Client: A phenylalanine sits at one end of a helix in this site on a bacterial two-component response regulator. What surrounds it, and how does the minibinder meet it?

Target sequence: MKKILIVEDQEEIRELIRVTLEFDDYDIQEAPNGDEGLRKAASFRPDLILLDVMMPGGLNGLQVCQRIKSDAALKRTKVILLTARGQEADRQAGLQAGADEYLIKPFSPLELMKVIGKVIR

Starting binder: MSKEEKIELKKKEALEEFKQGMGKEQMELIIESEEKVKESIENGDSEEEILENIRKPYLLIKQLELMVKVLLKQVEREQ

Backbone model:
């Protein structure tokens, strides 16, 4: 059973992602911000993190991604960044920080599952 | 035009775009999943199989609701 961590500050986006993932058999945890996301990444050791770039207060998603990819214990964890339309520079920075894929918000459930399939089999 | 009027106009534009793209695709999935429920009932499938088939359109409809909520909140945040 693949382990997925959702790191997203907007409750509705977090819920949409969760409902979408319920079509498959995943072990899912959620975090509402970057700091909790890092704590849960360390304890949960997910196969995949769905990570929002724009999170207020504390760490943003690029900083979280960089810390995850620099952590030897999480080196194999895959990261999909969720970015806003019009923030192409954040996509490039995220990919250079080691993100495995990205999605531009708003995205459909089908687009989400397609990108997940690219990253985890 | 007031700020509030501009936000409502952008919401209407976003919803129209949604209806022609992601919303249309989601509705097609819902219809397909409902057709499978209808077939399951007409075929006299077991209660367990019918309830499992109903789960899919339920989740797809919940997704549609959330997709609309997310869209409208994103428009508000961009203002």
């Amino acid at each position: 059973m693949k382990k997925i961590l959702i790191v997203e500050d907007q409750e509705e986006i977090r819920e949409l992602i969760r409902v979408t993932l319920e079509f498959d058999d995943y072990d899912i945890q959620e975090a509402p911000n970057g700091d909790e996301g890092l704590r849960k990444a360390a304890s949960f050791r997910p196969d995949l993190i769905l990570l929002d770039v724009m999170m207020p207060g504390g760490l943003n998603g690029l900083q979280v991604c960089q810390r995850i990819k620099s952590d030897a214990a999480l080196k194999r964890t895959k990261v999909i960044l969720l970015t806003a339309r019009g923030q192409e520079a954040d996509r490039q920075a995220g990919l250079q920080a080691g993100a495995d894929e990205y999605l531009i918000k708003p995205f459909s459930p089908l687009e989400l599952m397609k990108v997940i399939g690219k990253v985890i089999r | 035009m007031s700020k509030e009027e501009k936000i409502e106009l952008k919401k209407k534009e976003a919803l129209e775009e949604f209806k022609q793209g992601m919303g249309k695709e989601q509705m097609e999935l819902i219809i397909e999943s409902e057709e499978k429920v209808k077939e399951s009932i007409e075929n006299g499938d077991s209660e367990e199989e019918i309830l499992e088939n109903i789960r899919k359109p339920y989740l797809l409809i919940k997704q549609l609701e959330l997709m609309v909520k997310v869209l409208l909140k994103q428009v508000e945040r961009e203002q």

Consultant: That is target F23, which forms a hydrophobic patch with L16, V19 and P109, bordered by glutamates. The binder lays its second helix along the patch, while its first reaches the target's F107 loop. Every structure and binding outcome here is predicted from modeled complexes, not measured.

Client: If binder swap R55Y were the only difference, would binding remain the same?

Consultant: No, it is predicted to decrease. R55, on the second helix, hydrogen-bonds to the backbone of target E22. Tyrosine may be unable to reproduce that bond, though the variant's placement is uncertain.

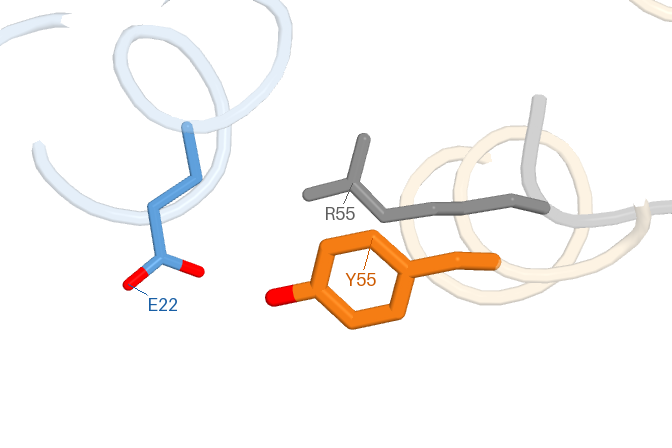
R55Y beside target E22, with the old side chain gray, the new one orange and target residues blue. These views use one predicted model apiece and draw its polar contacts as dashes; a bond that most other predictions lack is treated as absent in the text.

Client: Up, down or flat: binding after Q63L with M67Y?

Consultant: Far down, by prediction. Both second-helix residues originally touch target L16 and P109, and Q63 hydrogen-bonds to target T20. No reliable arrangement emerges, and neither swap can be blamed alone.

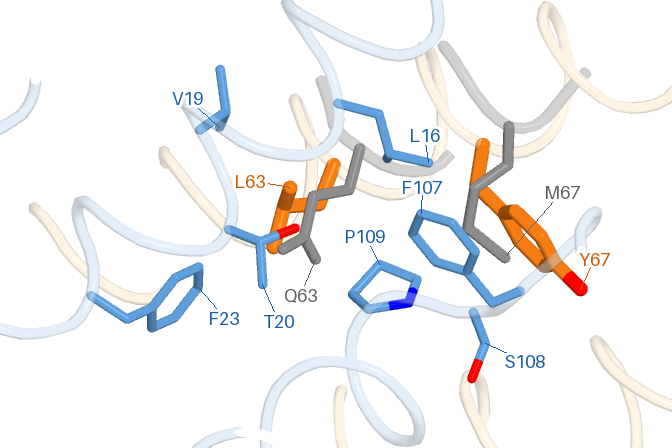
Q63L and M67Y near target L16, T20, F23 and P109.

Client: Does L29M with L59N give better affinity than the parent sequence, our best so far?

Consultant: No, much poorer predicted affinity. Binder L29 rests against target L110, and binder L59 against F23. Polar asparagine may cover that ring poorly, but the modeled complex is too uncertain to tell.

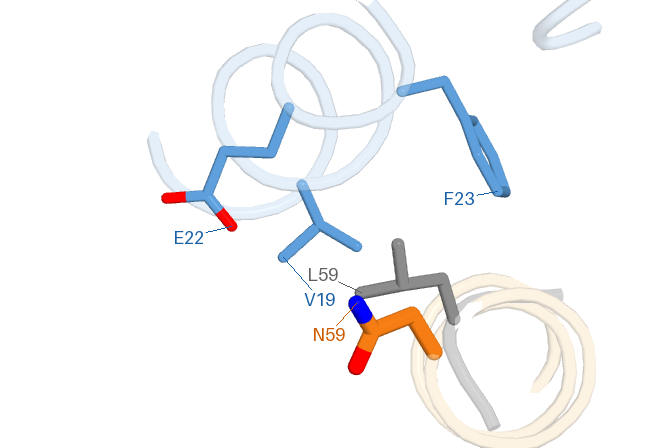
L59N near target V19, E22 and F23.

Client: What's the effect of Q26M with R77E?

Consultant: Negative, as modeled. Binder Q26 only grazes target P109, whereas R77 forms a salt bridge with target D9 and a hydrogen bond with Q10. The new contacts are unresolved, but glutamate could repel D9.

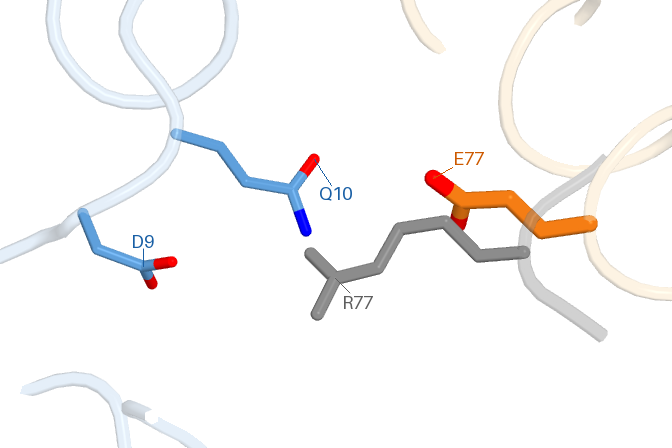
R77E near target D9 and Q10.

Client: Stronger or weaker binding for the M22E, L60F variant?

Consultant: Weaker is the prediction, with no dependable pose. Binder M22 lies against target F107 and S108, and binder L60 against F23. A charge beside F107 may be costly, although the second swap could also matter.

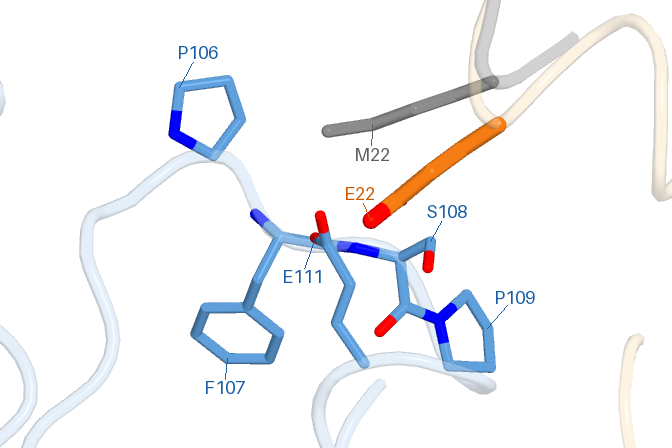
M22E, laid onto the earlier design's pose, near target F107, S108 and E111.

Client: Would binding stay the same with just Q63G and R77A?

Consultant: No, it is expected to fall sharply. The swaps remove the side chains that hydrogen-bond to target T20 and Q10, and glycine may also loosen the helix. Where this variant sits is unclear.

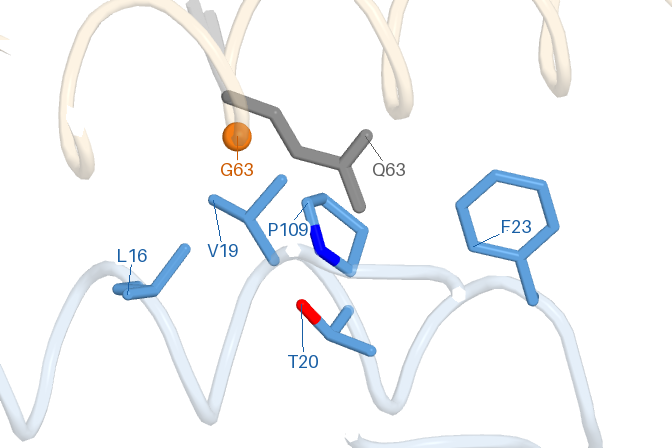
Q63G near target L16, T20, F23 and P109.

Client: Is binding up, down or flat after Q26K with R77K?

Consultant: Down, in the prediction, and the docking is doubtful. Lysine keeps the charge at 77 but may not span target D9 and Q10 as arginine does. The other lysine adds charge near target P109.

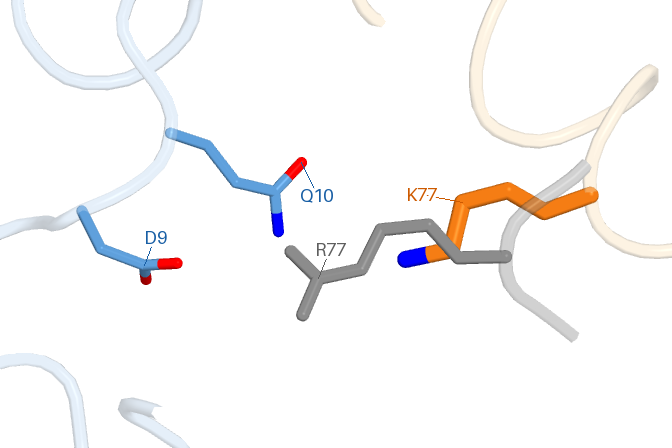
R77K near target D9 and Q10.

Client: Does L66M with R77K improve affinity?

Consultant: No, computed affinity is much poorer, without a settled pose. Binder L66 nestles against target E15, L16 and V19. Flexible methionine might fit there less snugly, but R77K confounds that reading.

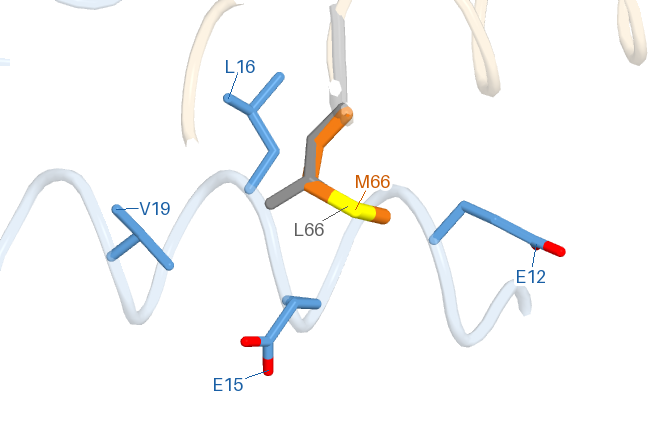
L66M near target E15, L16 and V19.

Client: What's the effect of M22Y?

Consultant: Positive, by prediction. Tyrosine keeps methionine's contacts with target F107 and S108, and adds packing and a hydrogen bond to E111. A ring with a polar tip seems to suit this edge of the site. Y22 joins the parent sequence.

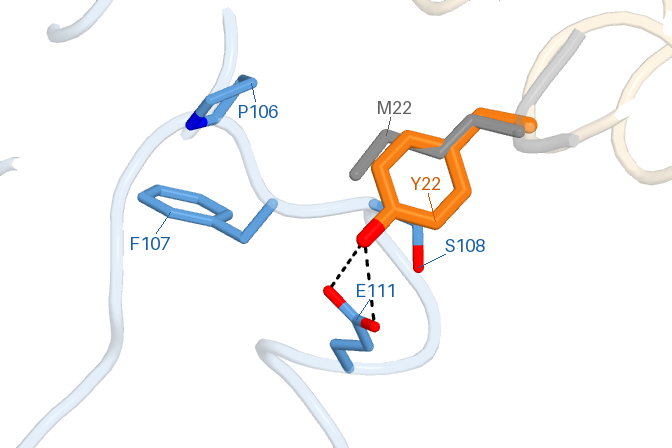
M22Y near target F107, S108 and E111.

Client: Pick the word for L60W with Q63L: stronger or weaker?

Consultant: Much stronger, as modeled, and both are kept. Binder W60 extends beyond target F23 to L110 and M113. Binder L63 trades the hydrogen bond to target T20 for packing against T20 and V19, keeping L16, F23 and P109. Binder K56 also meets F23, while M67 leaves target L16. Broader hydrophobic coverage probably helps, but the credit belongs to the pair.

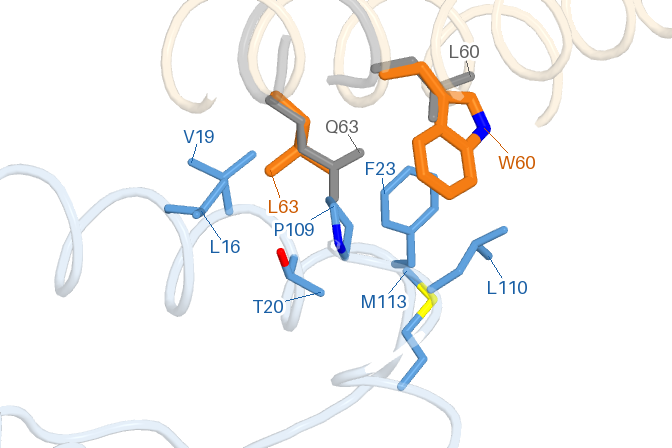
L60W and Q63L near target V19, F23, L110 and M113.

Client: If L63F were the only change to this parent sequence, would binding hold steady?

Consultant: No, predicted binding drops steeply. Leucine fits between the target's L16 to F23 stretch and P109. A rigid ring is probably too bulky there, and no convincing complex results.

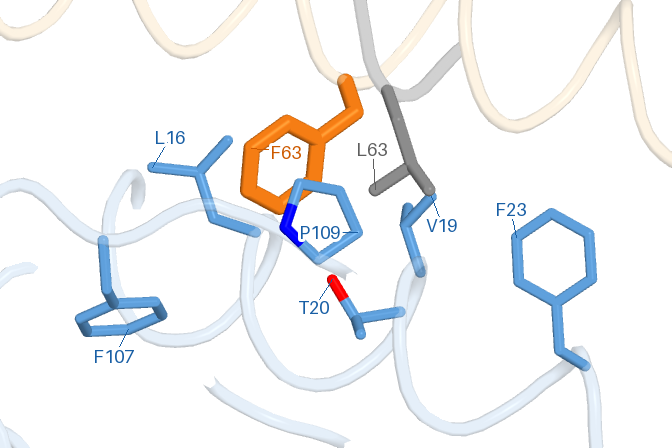
L63F near target L16, V19, F23 and P109.

Client: Up, down or flat after Q26P with L63A?

Consultant: Far down, as computed, with the binder's position undetermined. Alanine probably underfills leucine's place on the patch, and proline may disrupt the first helix. Either could be responsible.

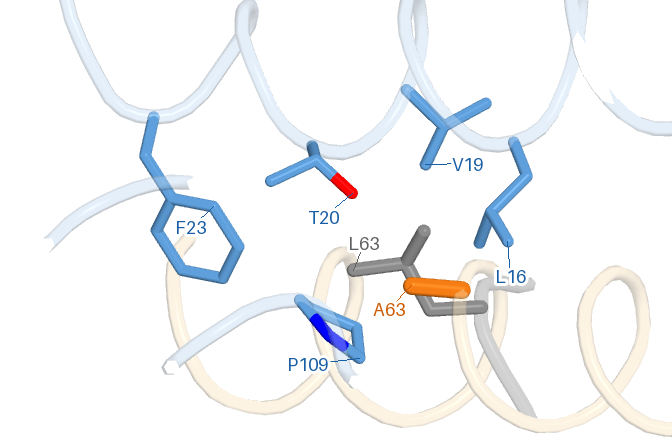
L63A near target L16, V19, F23 and P109.

Client: Does E34Q with L63T give better affinity?

Consultant: Yes, better predicted affinity, so both carry forward. Binder position 34, on the first helix, makes no lasting target contact either way. T63 keeps target L16, V19 and P109 but loses T20 and F23, while binder M67 and V70 pick up L16. The smaller side chain may let its neighbors settle closer, though E34Q could contribute.

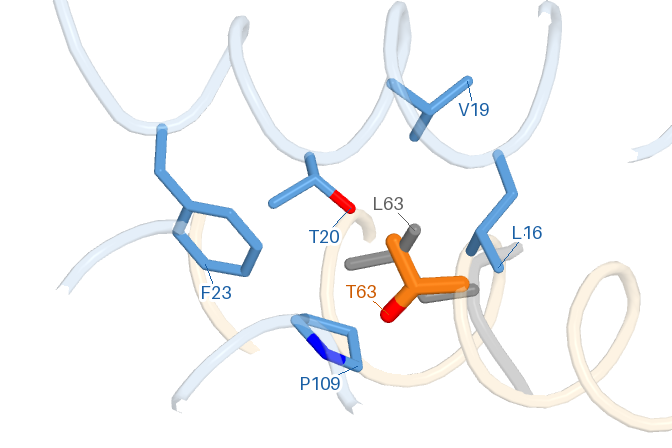
L63T near target L16, V19 and P109.

Client: What's the effect of R55K with T63L?

Consultant: Negative, in the prediction. Binder K55 only brushes target E22, losing arginine's backbone hydrogen bond. Leucine regains target T20 and F23, but binder M67 and V70 lose L16. Either loss might explain it.

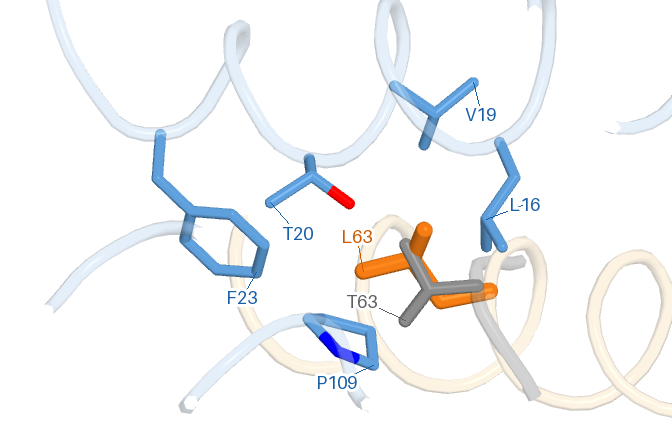
T63L near target L16, T20 and F23.

Client: Is the L66W variant stronger or weaker?

Consultant: Much weaker, by prediction. Tryptophan may be too large for leucine's seat against target E15, L16 and V19, although its own contacts cannot be assigned.

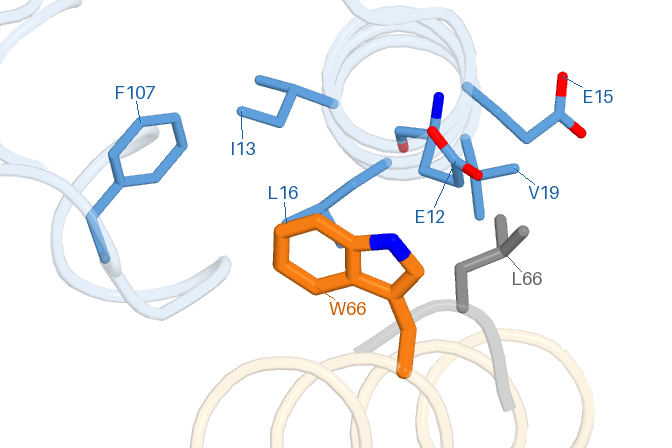
L66W near target E15, L16 and V19.

Client: With only L29F and L59K changed, would binding remain the same?

Consultant: No, it is expected to decrease greatly. Binder L29 touches target L110, and binder L59 now touches E22 and F23. Added bulk at 29 or lost hydrophobic cover at 59 could be the cause; there is no trustworthy structure to decide.

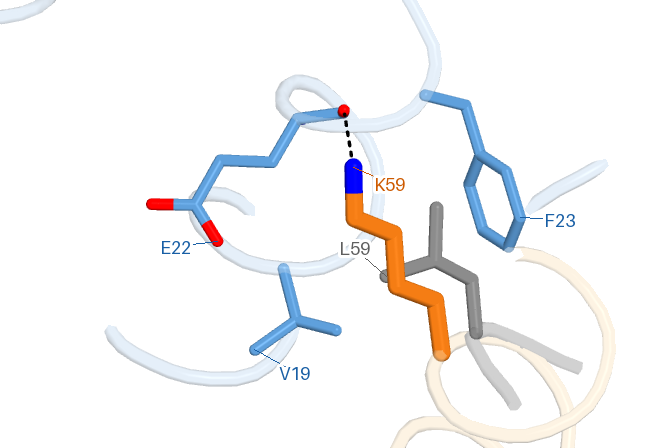
L59K near target V19, E22 and F23.

Client: Binding after Y22P with W60L: up, down or flat?

Consultant: Far down, as modeled, with uncertain placement. Proline cannot make tyrosine's hydrogen bonds to target E111 and the P106 backbone, and may distort the helix. Leucine probably falls short of target L110 and M113.

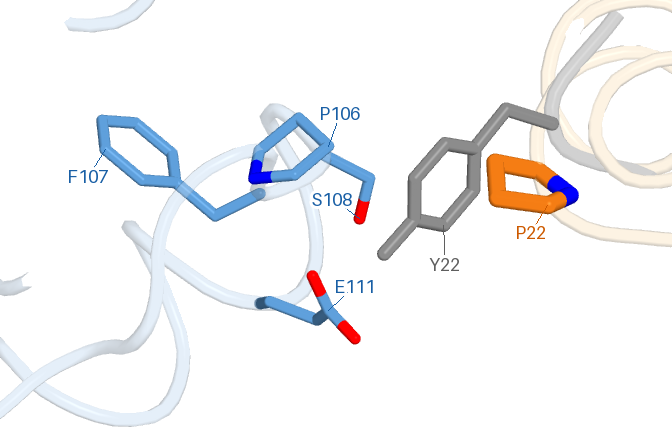
Y22P near target P106, F107, S108 and E111.

Client: Does L66F give better affinity than the parent sequence?

Consultant: No, poorer predicted affinity. Phenylalanine touches target E15, L16 and V19 just as leucine does, but binder T63 loses L16. The ring may nudge the helix out of register.

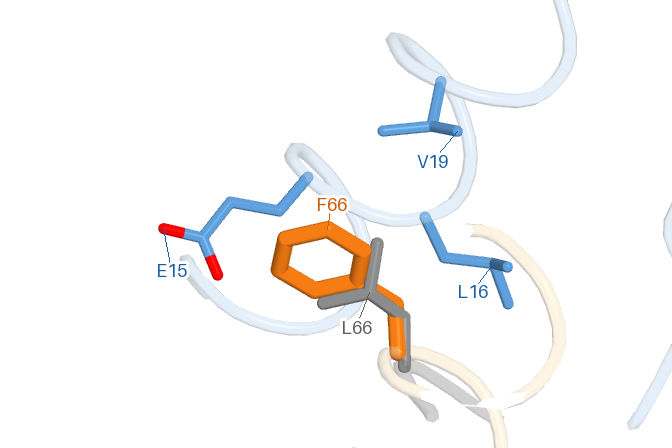
L66F near target E15, L16 and V19.

Client: Which design comes out best overall?

Consultant: The one carrying M22Y, E34Q, L60W and Q63T. It is predicted to bind far better than the start, with a confidently modeled interface.

Final binder: MSKEEKIELKKKEALEEFKQGYGKEQMELIIESQEKVKESIENGDSEEEILENIRKPYLWIKTLELMVKVLLKQVEREQ

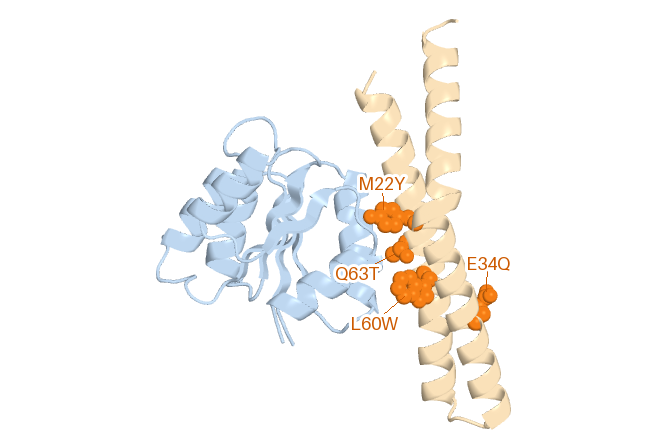
The final complex, with the target pale blue, the binder pale orange and side chains that differ from the start as orange spheres.

Client: So what does this target want from a binder?

Consultant: The predictions favor a helix with modest side chains over the center of the patch and larger rings at the edges. Over target L16 and V19, that means threonine at binder position 63, where leucine is also workable, and leucine at 66, supported by M67 and V70. At the edges, they favor binder Y22 reaching target E111, and W60 spanning target F23, L110 and M113, though tryptophan's gain is never isolated.

They also favor keeping binder R55 for the target's E22 backbone. On evidence from paired swaps only, keep binder L29 and L59 for hydrophobic cover, and R77 for target Q10 and its acidic neighbors. Avoid aromatic bulk at 63 and 66 and, more tentatively, glycine or alanine at 63, polar residues at 59, glutamate at 22 or 77, and proline in the first helix.